Engineer: The target is an isochorismatase from Actinomycetota.

Target sequence: MALPEIAPYPMPGADEIPPPRVGWRPDPRRAVLLVHDMQNYFLDAFAGDPIPTLIANIDALRRAARAAGVPVVYTAQPGGQTPDQRGLQLDFWGAGVGAAAREPAIVDALAPQDGDILLTKWRYSAFLRTDLADLLLPRGRDQLIVTGVYAHIGCQATAVEAFMRDVQPFFVADALADFSAADHRAAVSFAARRCAVVTATAPLVRALAAVPAR

Starting minibinder: SEDVDAFFEEDGERYYEAVRAGMSVESALETLEALAEQELSPEELEELLERFRRMLEERGFSA

A model of the two together, with the target as the first chain:
């Protein structure tokens, strides 16, 4: 087992959000909500906090997104990957998500609904070997709201790649989780300084609701 | 209200479980308010938040 056991830690509060360097604002006509790798395999590594909070906040975000006409896109790594499918991740992380049906499944509380999009996740970036880019700029959507696990790995890599593709990332500090409070804080700090607007669930729900869906 | 009841039964219970697991009461109230204010009248929203505070207090949590 290559994933660490993750000791409980408190979800970052609104007072821990770094100020933005840029004036990007979420717009439901431009945004896509990414629910990144919220699978039982990754969540079972946590002993408690911040997972119940994470699930509650992503659920609030996906409901606000749906009400505002924002596409909700899930990523999930397949179970039972071959060495060729796994690539160098095999060396760093071991076999990954197991073949048993529970491990690759998205946590029940966040199960995708009709109209949601599910992408097979292969590498750290959700863009790599997926259709994520096709759901963005070609459809007039240049904002990506990043949530899920793990903040300093797949979530961070995805935010950086979104930035490099001229897609504005919104890194939702209290809708992410990581191996530790320190890793979580470091990912939030990096995102705020280099590639994203860092925000929180409550203000984001309000921002999406402020522009009615068409 | 039936709308308040539905909201309380789904979202109220979900945020209660989050508070039990370590979410601050302040954060839970703020996020529940942000979600509910899109669908509830100001009077219904106040009713929801009061019920949520009361539930927390009855179960040993306070702001």
């Amino acid at each position: 087992m290559a994933l660490p056991e993750i000791a409980p830690y408190p979800m970052p509060g609104a007072d821990e959000i770094p100020p933005p360097r840029v004036g990007w604002r979420p717009d439901p006509r431009r945004a896509v909500l990414l629910v990144h790798d919220m699978q039982n395999y990754f969540l079972d590594a946590f002993a408690g906090d911040p997972i119940p909070t994470l699930i509650a906040n992503i659920d609030a975000l996906r409901r606000a997104a749906r009400a505002a006409g924002v596409p909700v896109v899930y990523t999930a790594q397949p179970g039972g990957q071959t060495p060729d499918q796994r690539g160098l991740q095999l060396d760093f992380w071991g076999a990954g998500v197991g073949a048993a049906a529970r491990e690759p499944a998205i946590v029940d509380a966040l199960a995708p609904q009709d109209g949601d999009i599910l992408l097979t996740k292969w590498r750290y970036s959700a863009f790599l070997r997926t259709d994520l880019a096709d759901l963005l700029l070609p459809r007039g959507r240049d904002q990506l709201i990043v949530t899920g696990v793990y903040a300093h790995i797949g979530c961070q890599a995805t935010a950086v790649e979104a930035f490099m593709r001229d897609v504005q990332p919104f890194f939702v500090a209290d809708a992410l989780a990581d191996f530790s409070a320190a890793d979580h804080r470091a990912a939030v700090s990096f995102a705020a300084r280099r590639c994203a607007v860092v925000t929180a669930t409550a203000p984001l729900v309000r921002a999406l609701a402020a522009v009615p869906a068409r | 209200s039936e709308d308040v009841d539905a909201f309380f039964e789904e979202d109220g219970e979900r945020y209660y479980e989050a508070v039990r697991a370590g979410m601050s009461v302040e954060s839970a109230l703020e996020t529940l308010e942000a979600l509910a204010e899109q669908e509830l009248s100001p009077e219904e929203l106040e009713e929801l938040l009061e019920r949520f505070r009361r539930m927390l207090e009855e179960r040993g949590f306070s702001a």

Analyst: All structures and outcomes here are predicted by a model, not measured, and real binding may differ.

Engineer: What happens with D11Q and A21F in the binder's first helix, plus G22R in the following loop?

Analyst: That mutant is predicted to bind far worse, so the starting design stays. Originally, binder D11 forms a salt bridge with target R63, A21 rests on target P52, and the G22 backbone hydrogen-bonds to target D49. The mutant has no reliable placement. Lost charge pairing or crowding near the loop could be responsible.

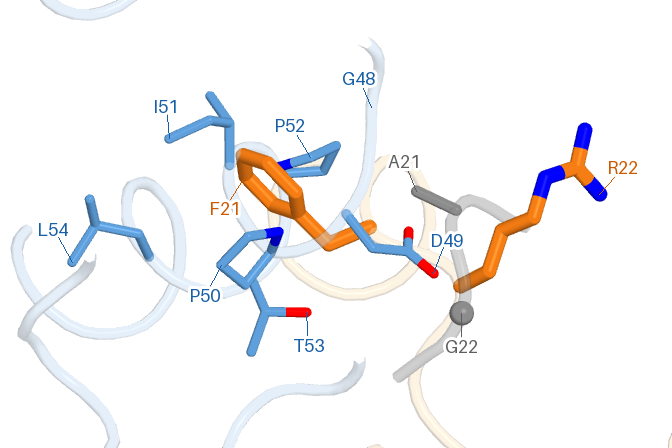
Binder G22R and A21F are overlaid on the earlier pose near target D49 and P52, with old side chains gray, new ones orange and target residues blue. Dashes in these pictures mark polar contacts in a single prediction; the text follows the consensus of the predictions, so the two can differ.

Engineer: And L35A alone, in the binder's second helix?

Analyst: It is predicted to impair binding and is dropped. Leucine lies against target A60 and R63, while the alanine mutant finds no convincing position. A methyl group probably cannot fill that hydrophobic space.

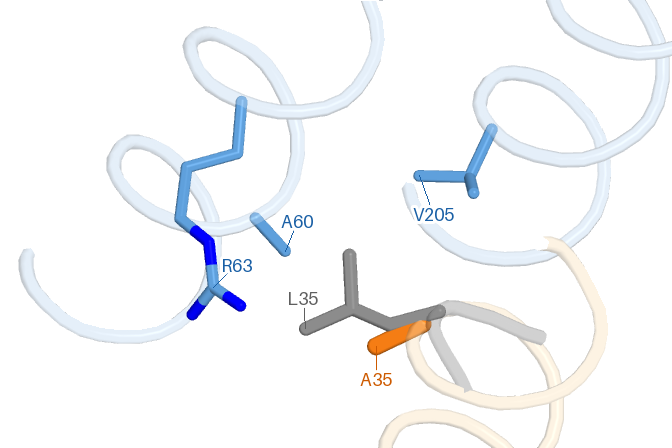
Binder L35A is overlaid on the earlier pose beside target A60, R63 and V205.

Engineer: How about D11E, M23V in the loop and E37F in the second helix?

Analyst: This ranks lower, and the start remains the running best. There, binder M23 touches target T53, while D11 and E37 pair with target R63 and R206, respectively. Valine shortens the reach and phenylalanine removes a charge, but the new contacts are too uncertain to assign blame.

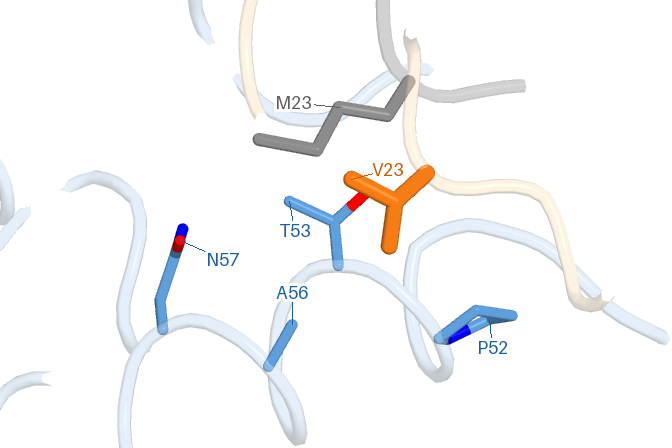
Binder M23V appears near target P52, T53, A56 and N57.

Engineer: What does A21S do by itself?

Analyst: It is predicted to improve binding, giving a new running best. Serine sits on target P52 just as alanine does, so the contacts don't explain the gain. It stays small and adds a hydroxyl, which may suit the nearby target D49.

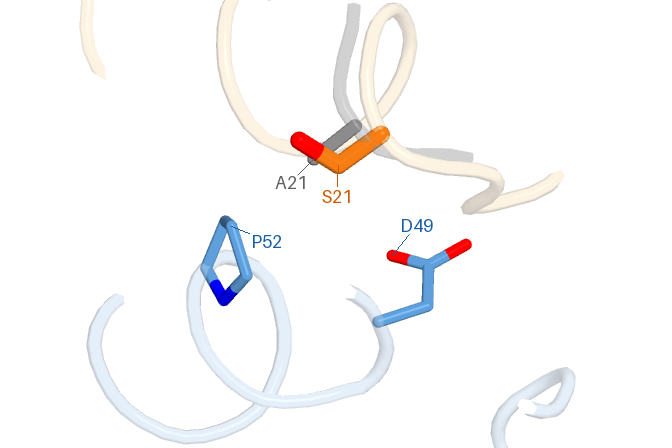
Binder A21S is shown with target D49 and P52.

Engineer: What about R14E and E17Q in the first helix, with E30R in the second?

Analyst: By the model, that mutant is far less likely to bind, and it is discarded. In the running best, binder R14 lies on target A56 and forms a salt bridge with target D59, E17 grazes target P52, and E30 contacts target A202. No dependable arrangement emerges afterward. Either charge reversal might contribute, but neither is isolated.

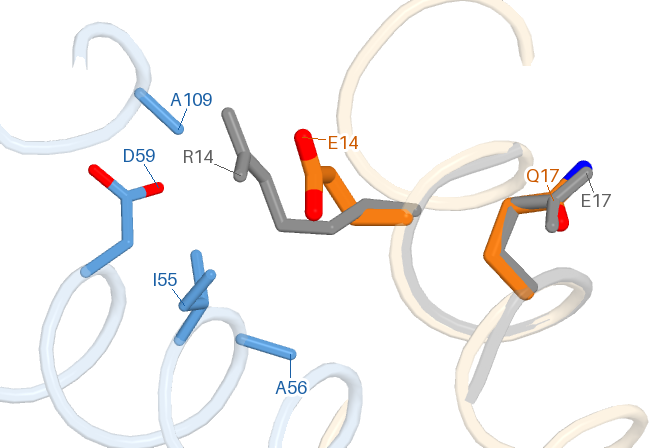
Binder R14E and E17Q are overlaid on the earlier pose near target I55, A56 and D59.

Engineer: Suppose the binder takes A6D and S21R in the first helix and T31V in the second?

Analyst: Predicted binding is worse, so none is kept. Binder A6 has no lasting contact, S21 meets target P52, and T31 meets target T201. Where the mutant sits is unclear. Arginine may be too bulky at position 21, though the other substitutions could matter too.

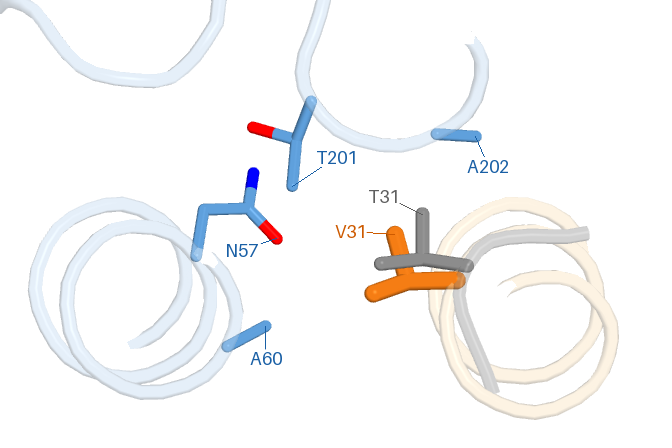
Binder T31V appears with target N57, A60, T201 and A202.

Engineer: And T31V with R14K and E30D?

Analyst: This combination ranks higher and becomes the running best. Binder K14 keeps the salt bridge to target D59, although it nears the like-charged target R63. D30 still touches target A202 and gains a salt bridge to target R206. V31, with a methyl replacing threonine's hydroxyl, covers target A202 as well as T201. Target R63 also gains binder E10 as a charge partner while losing contact with binder L35. The new charge pairs and nonpolar packing plausibly share the credit.

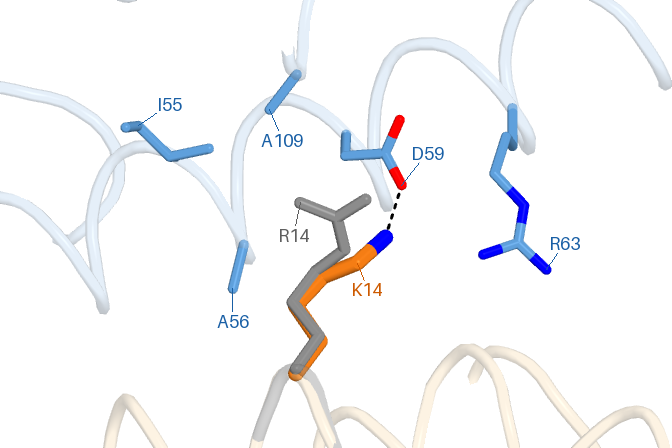
Binder R14K is shown near target A56, D59 and R63.

Engineer: What comes of M23T, with A34D and Q38S in the second helix?

Analyst: They are predicted to impair binding severely and are left behind. Beforehand, binder M23 contacts target T53, Q38 contacts target A209, and A34 nestles against target A202, V205 and R206. The mutant cannot be placed with confidence. Burying a charge in alanine's snug spot is a plausible cause, though not an isolated one.

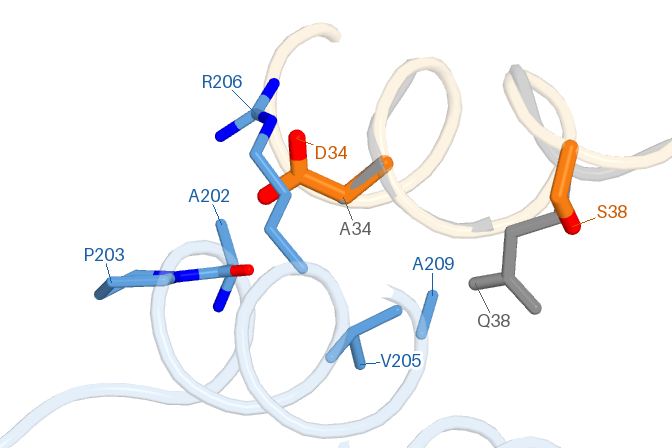
Binder A34D and Q38S are overlaid on the earlier pose beside target A202, V205, R206 and A209.

Engineer: How does R20K in the first helix fare with E37R and Q38M?

Analyst: The mutant is predicted to bind better, and all three carry forward. Binder position 20 makes no steady contact either way. R37 gives up glutamate's salt bridge to target R206, so that pair appears dispensable here. M38 reaches target A64 as well as A209, and its nonpolar chain may suit those alanines better than an amide does. Binder D30 adds a backbone hydrogen bond to target R206, and L35 regains target R63, while E10 loses its bridge there.

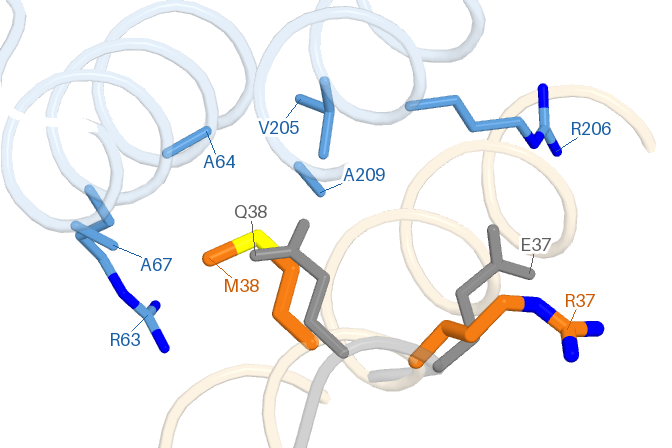
Binder Q38M and E37R appear with target A64, R206 and A209.

Engineer: What about A18L in the first helix, together with S21R and D30E?

Analyst: It ranks lower, leaving the running best unchanged. Binder L18 presses on target P52 and T53, which alanine only brushes, and R21 still meets target P52. However, E30 only skims target A202 and R206, losing aspartate's salt bridge and backbone hydrogen bond. Binder A34 also loses touch with target R206. The shorter acid seems to fit better, though S21R could contribute to the drop.

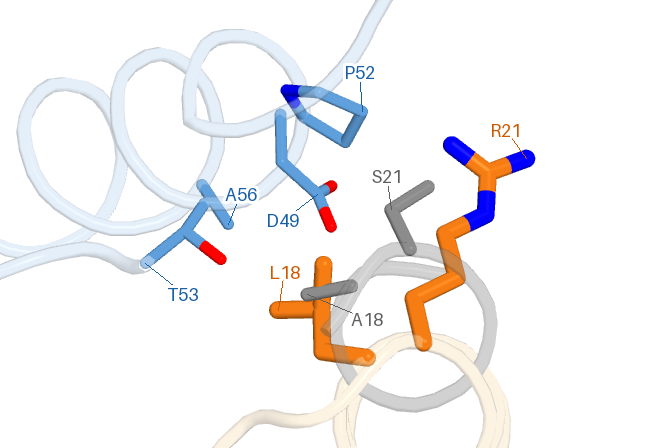
Binder A18L and S21R are shown near target D49, P52 and T53.

Engineer: Does L29I, in the second helix, change anything?

Analyst: Predicted binding is about the same, so leucine stays. Neither side chain holds a contact with the target, which fits a neutral swap between similar hydrophobic residues.

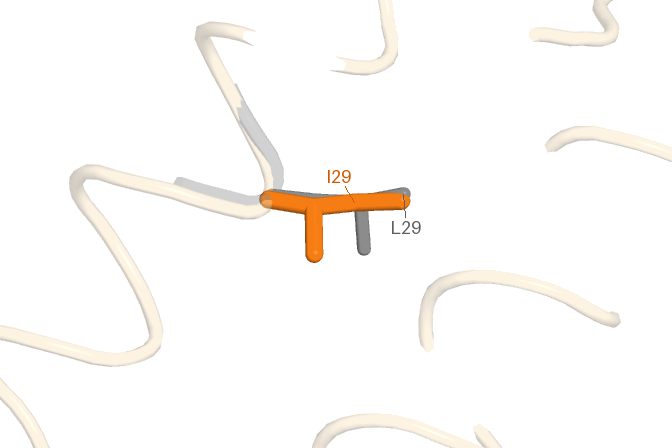
Binder L29I is shown with no target residue close enough to draw.

Engineer: And A34Q alone?

Analyst: The model makes it much less likely to bind, so alanine is retained. Binder A34 fits against target A202, V205 and R206, whereas glutamine leaves no trustworthy bound position. Together with the mutant containing A34D, this suggests there is little room for a larger, polar side chain, charged or not.

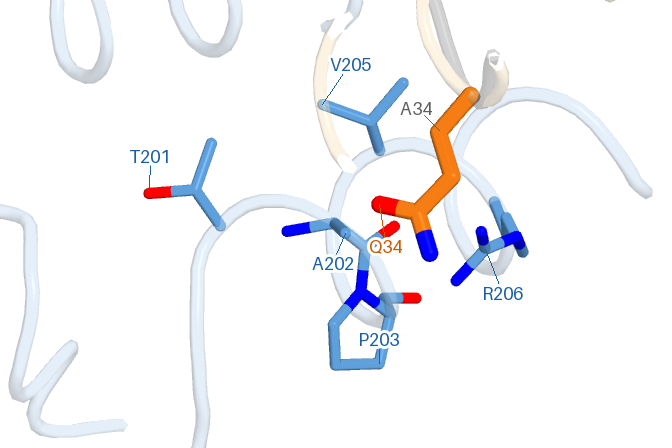
Binder A34Q is overlaid on the earlier pose by target A202, V205 and R206.

Engineer: What do D11Q and Y15T do in the first helix?

Analyst: That mutant ranks far lower and is set aside. Binder Y15 lies on target A56 and hydrogen-bonds to its backbone and to target N57, while D11 pairs with target R63. The new contacts are unresolved. Threonine probably cannot span tyrosine's distance, but glutamine also removes a charge, so the effects are entangled.

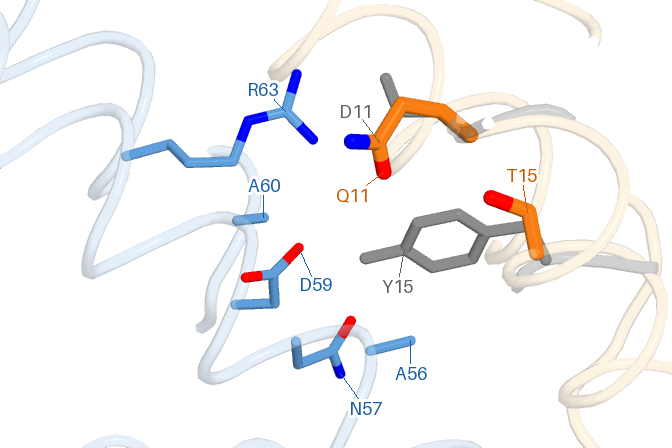
Binder Y15T and D11Q are overlaid on the earlier pose near target A56, N57, D59 and R63.

Engineer: How about D11L with K14E?

Analyst: These are predicted to improve binding, and both join the running best. Binder L11 rests against target D59, giving up the bridge to target R63 but removing an acid beside an acid. E14 touches target A56 and D59, trading lysine's salt bridge for a like-charge approach, while removing a positive charge near target R63. That arginine now contacts binder F7 and pairs with binder E10, and Y15 adds a hydrogen bond to the target N57 backbone. These gains may outweigh the costs, which include binder D30's backbone hydrogen bond and A34's contact with target A202. Glutamate at 14 is evidently tolerated in this setting.

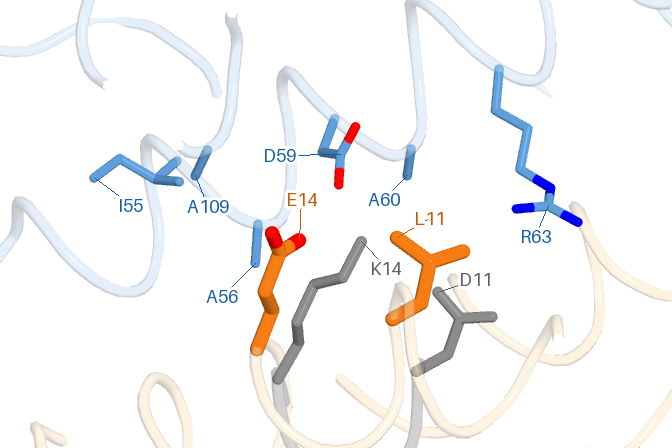
Binder K14E and D11L appear with target A56, D59 and R63.

Engineer: What follows from Y15N, D30F and V31M?

Analyst: Binding is predicted to be far worse, so none is adopted. In the running best, binder Y15 covers target A56 and A60 and hydrogen-bonds to target A56 and N57. D30 pairs with target R206, and V31 sits on target T201 and A202. The mutant's placement is uncertain. Losing the ring, losing the charge or adding bulk could each hurt.

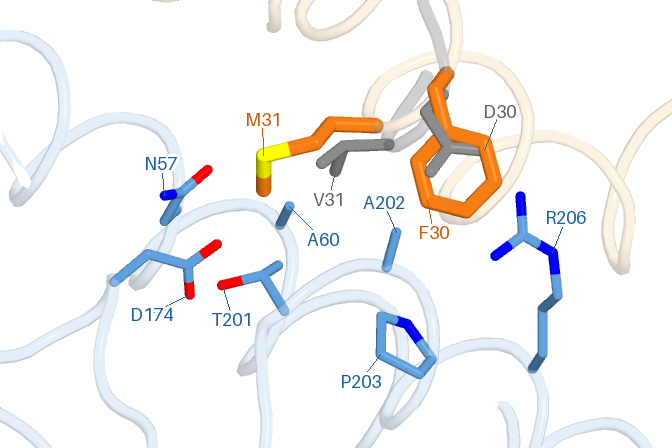
Binder D30F and V31M are overlaid on the earlier pose beside target T201, A202 and R206.

Engineer: And E14Y with L35W?

Analyst: This pair ranks much lower and is not kept. Binder E14 lies along target A56 and D59, and L35 fits among target A60, R63, A64 and V205. No credible complex emerges with the aromatics. Tryptophan may overfill a space that alanine underfills, although tyrosine's part cannot be separated.

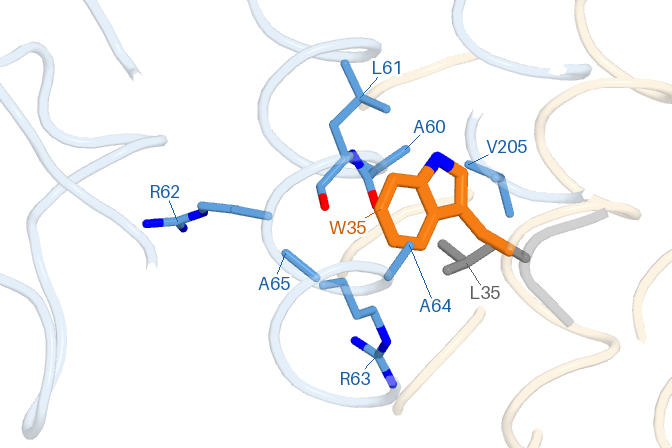
Binder L35W is overlaid on the earlier pose among target A60, R63, A64 and V205.

Engineer: Which design is best overall?

Analyst: The one carrying D11L, R14E, R20K, A21S, E30D, T31V, E37R and Q38M, which is predicted to bind far better than the start.

Final sequence: SEDVDAFFEELGEEYYEAVKSGMSVESALDVLEALARMELSPEELEELLERFRRMLEERGFSA

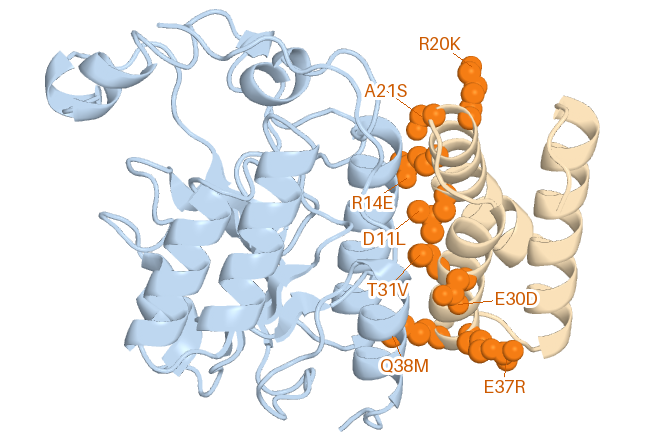
The final complex shows the target in pale blue and the binder in pale orange, with side chains that differ from the start as orange spheres.

Engineer: What does this target want from a binder?

Analyst: The predictions favor closely fitted nonpolar side chains over the target's alanine-rich helices. The clearest evidence is for a small alanine at binder position 34, against target V205 and R206, and leucine at 35, among target A60, R63, A64 and V205. Binder V31 and M38 extend that patch, though both arrive with other substitutions.

Along the first helix, they favor tyrosine at 15 for packing and hydrogen bonds around target A56 and N57, leucine at 11 in company with E14, and serine at 21, which in the final design touches target P52 and hydrogen-bonds to target D49. Acids suit the target's arginines: binder D30 pairs with R206, and binder E10 and E39 with R63.

They disfavor larger polar residues at 34 and shrinking 35 to alanine. With less certainty, since the evidence comes from combined substitutions, they also disfavor tryptophan at 35, short replacements for Y15, bulky residues at 21, and replacing the short acid at 30.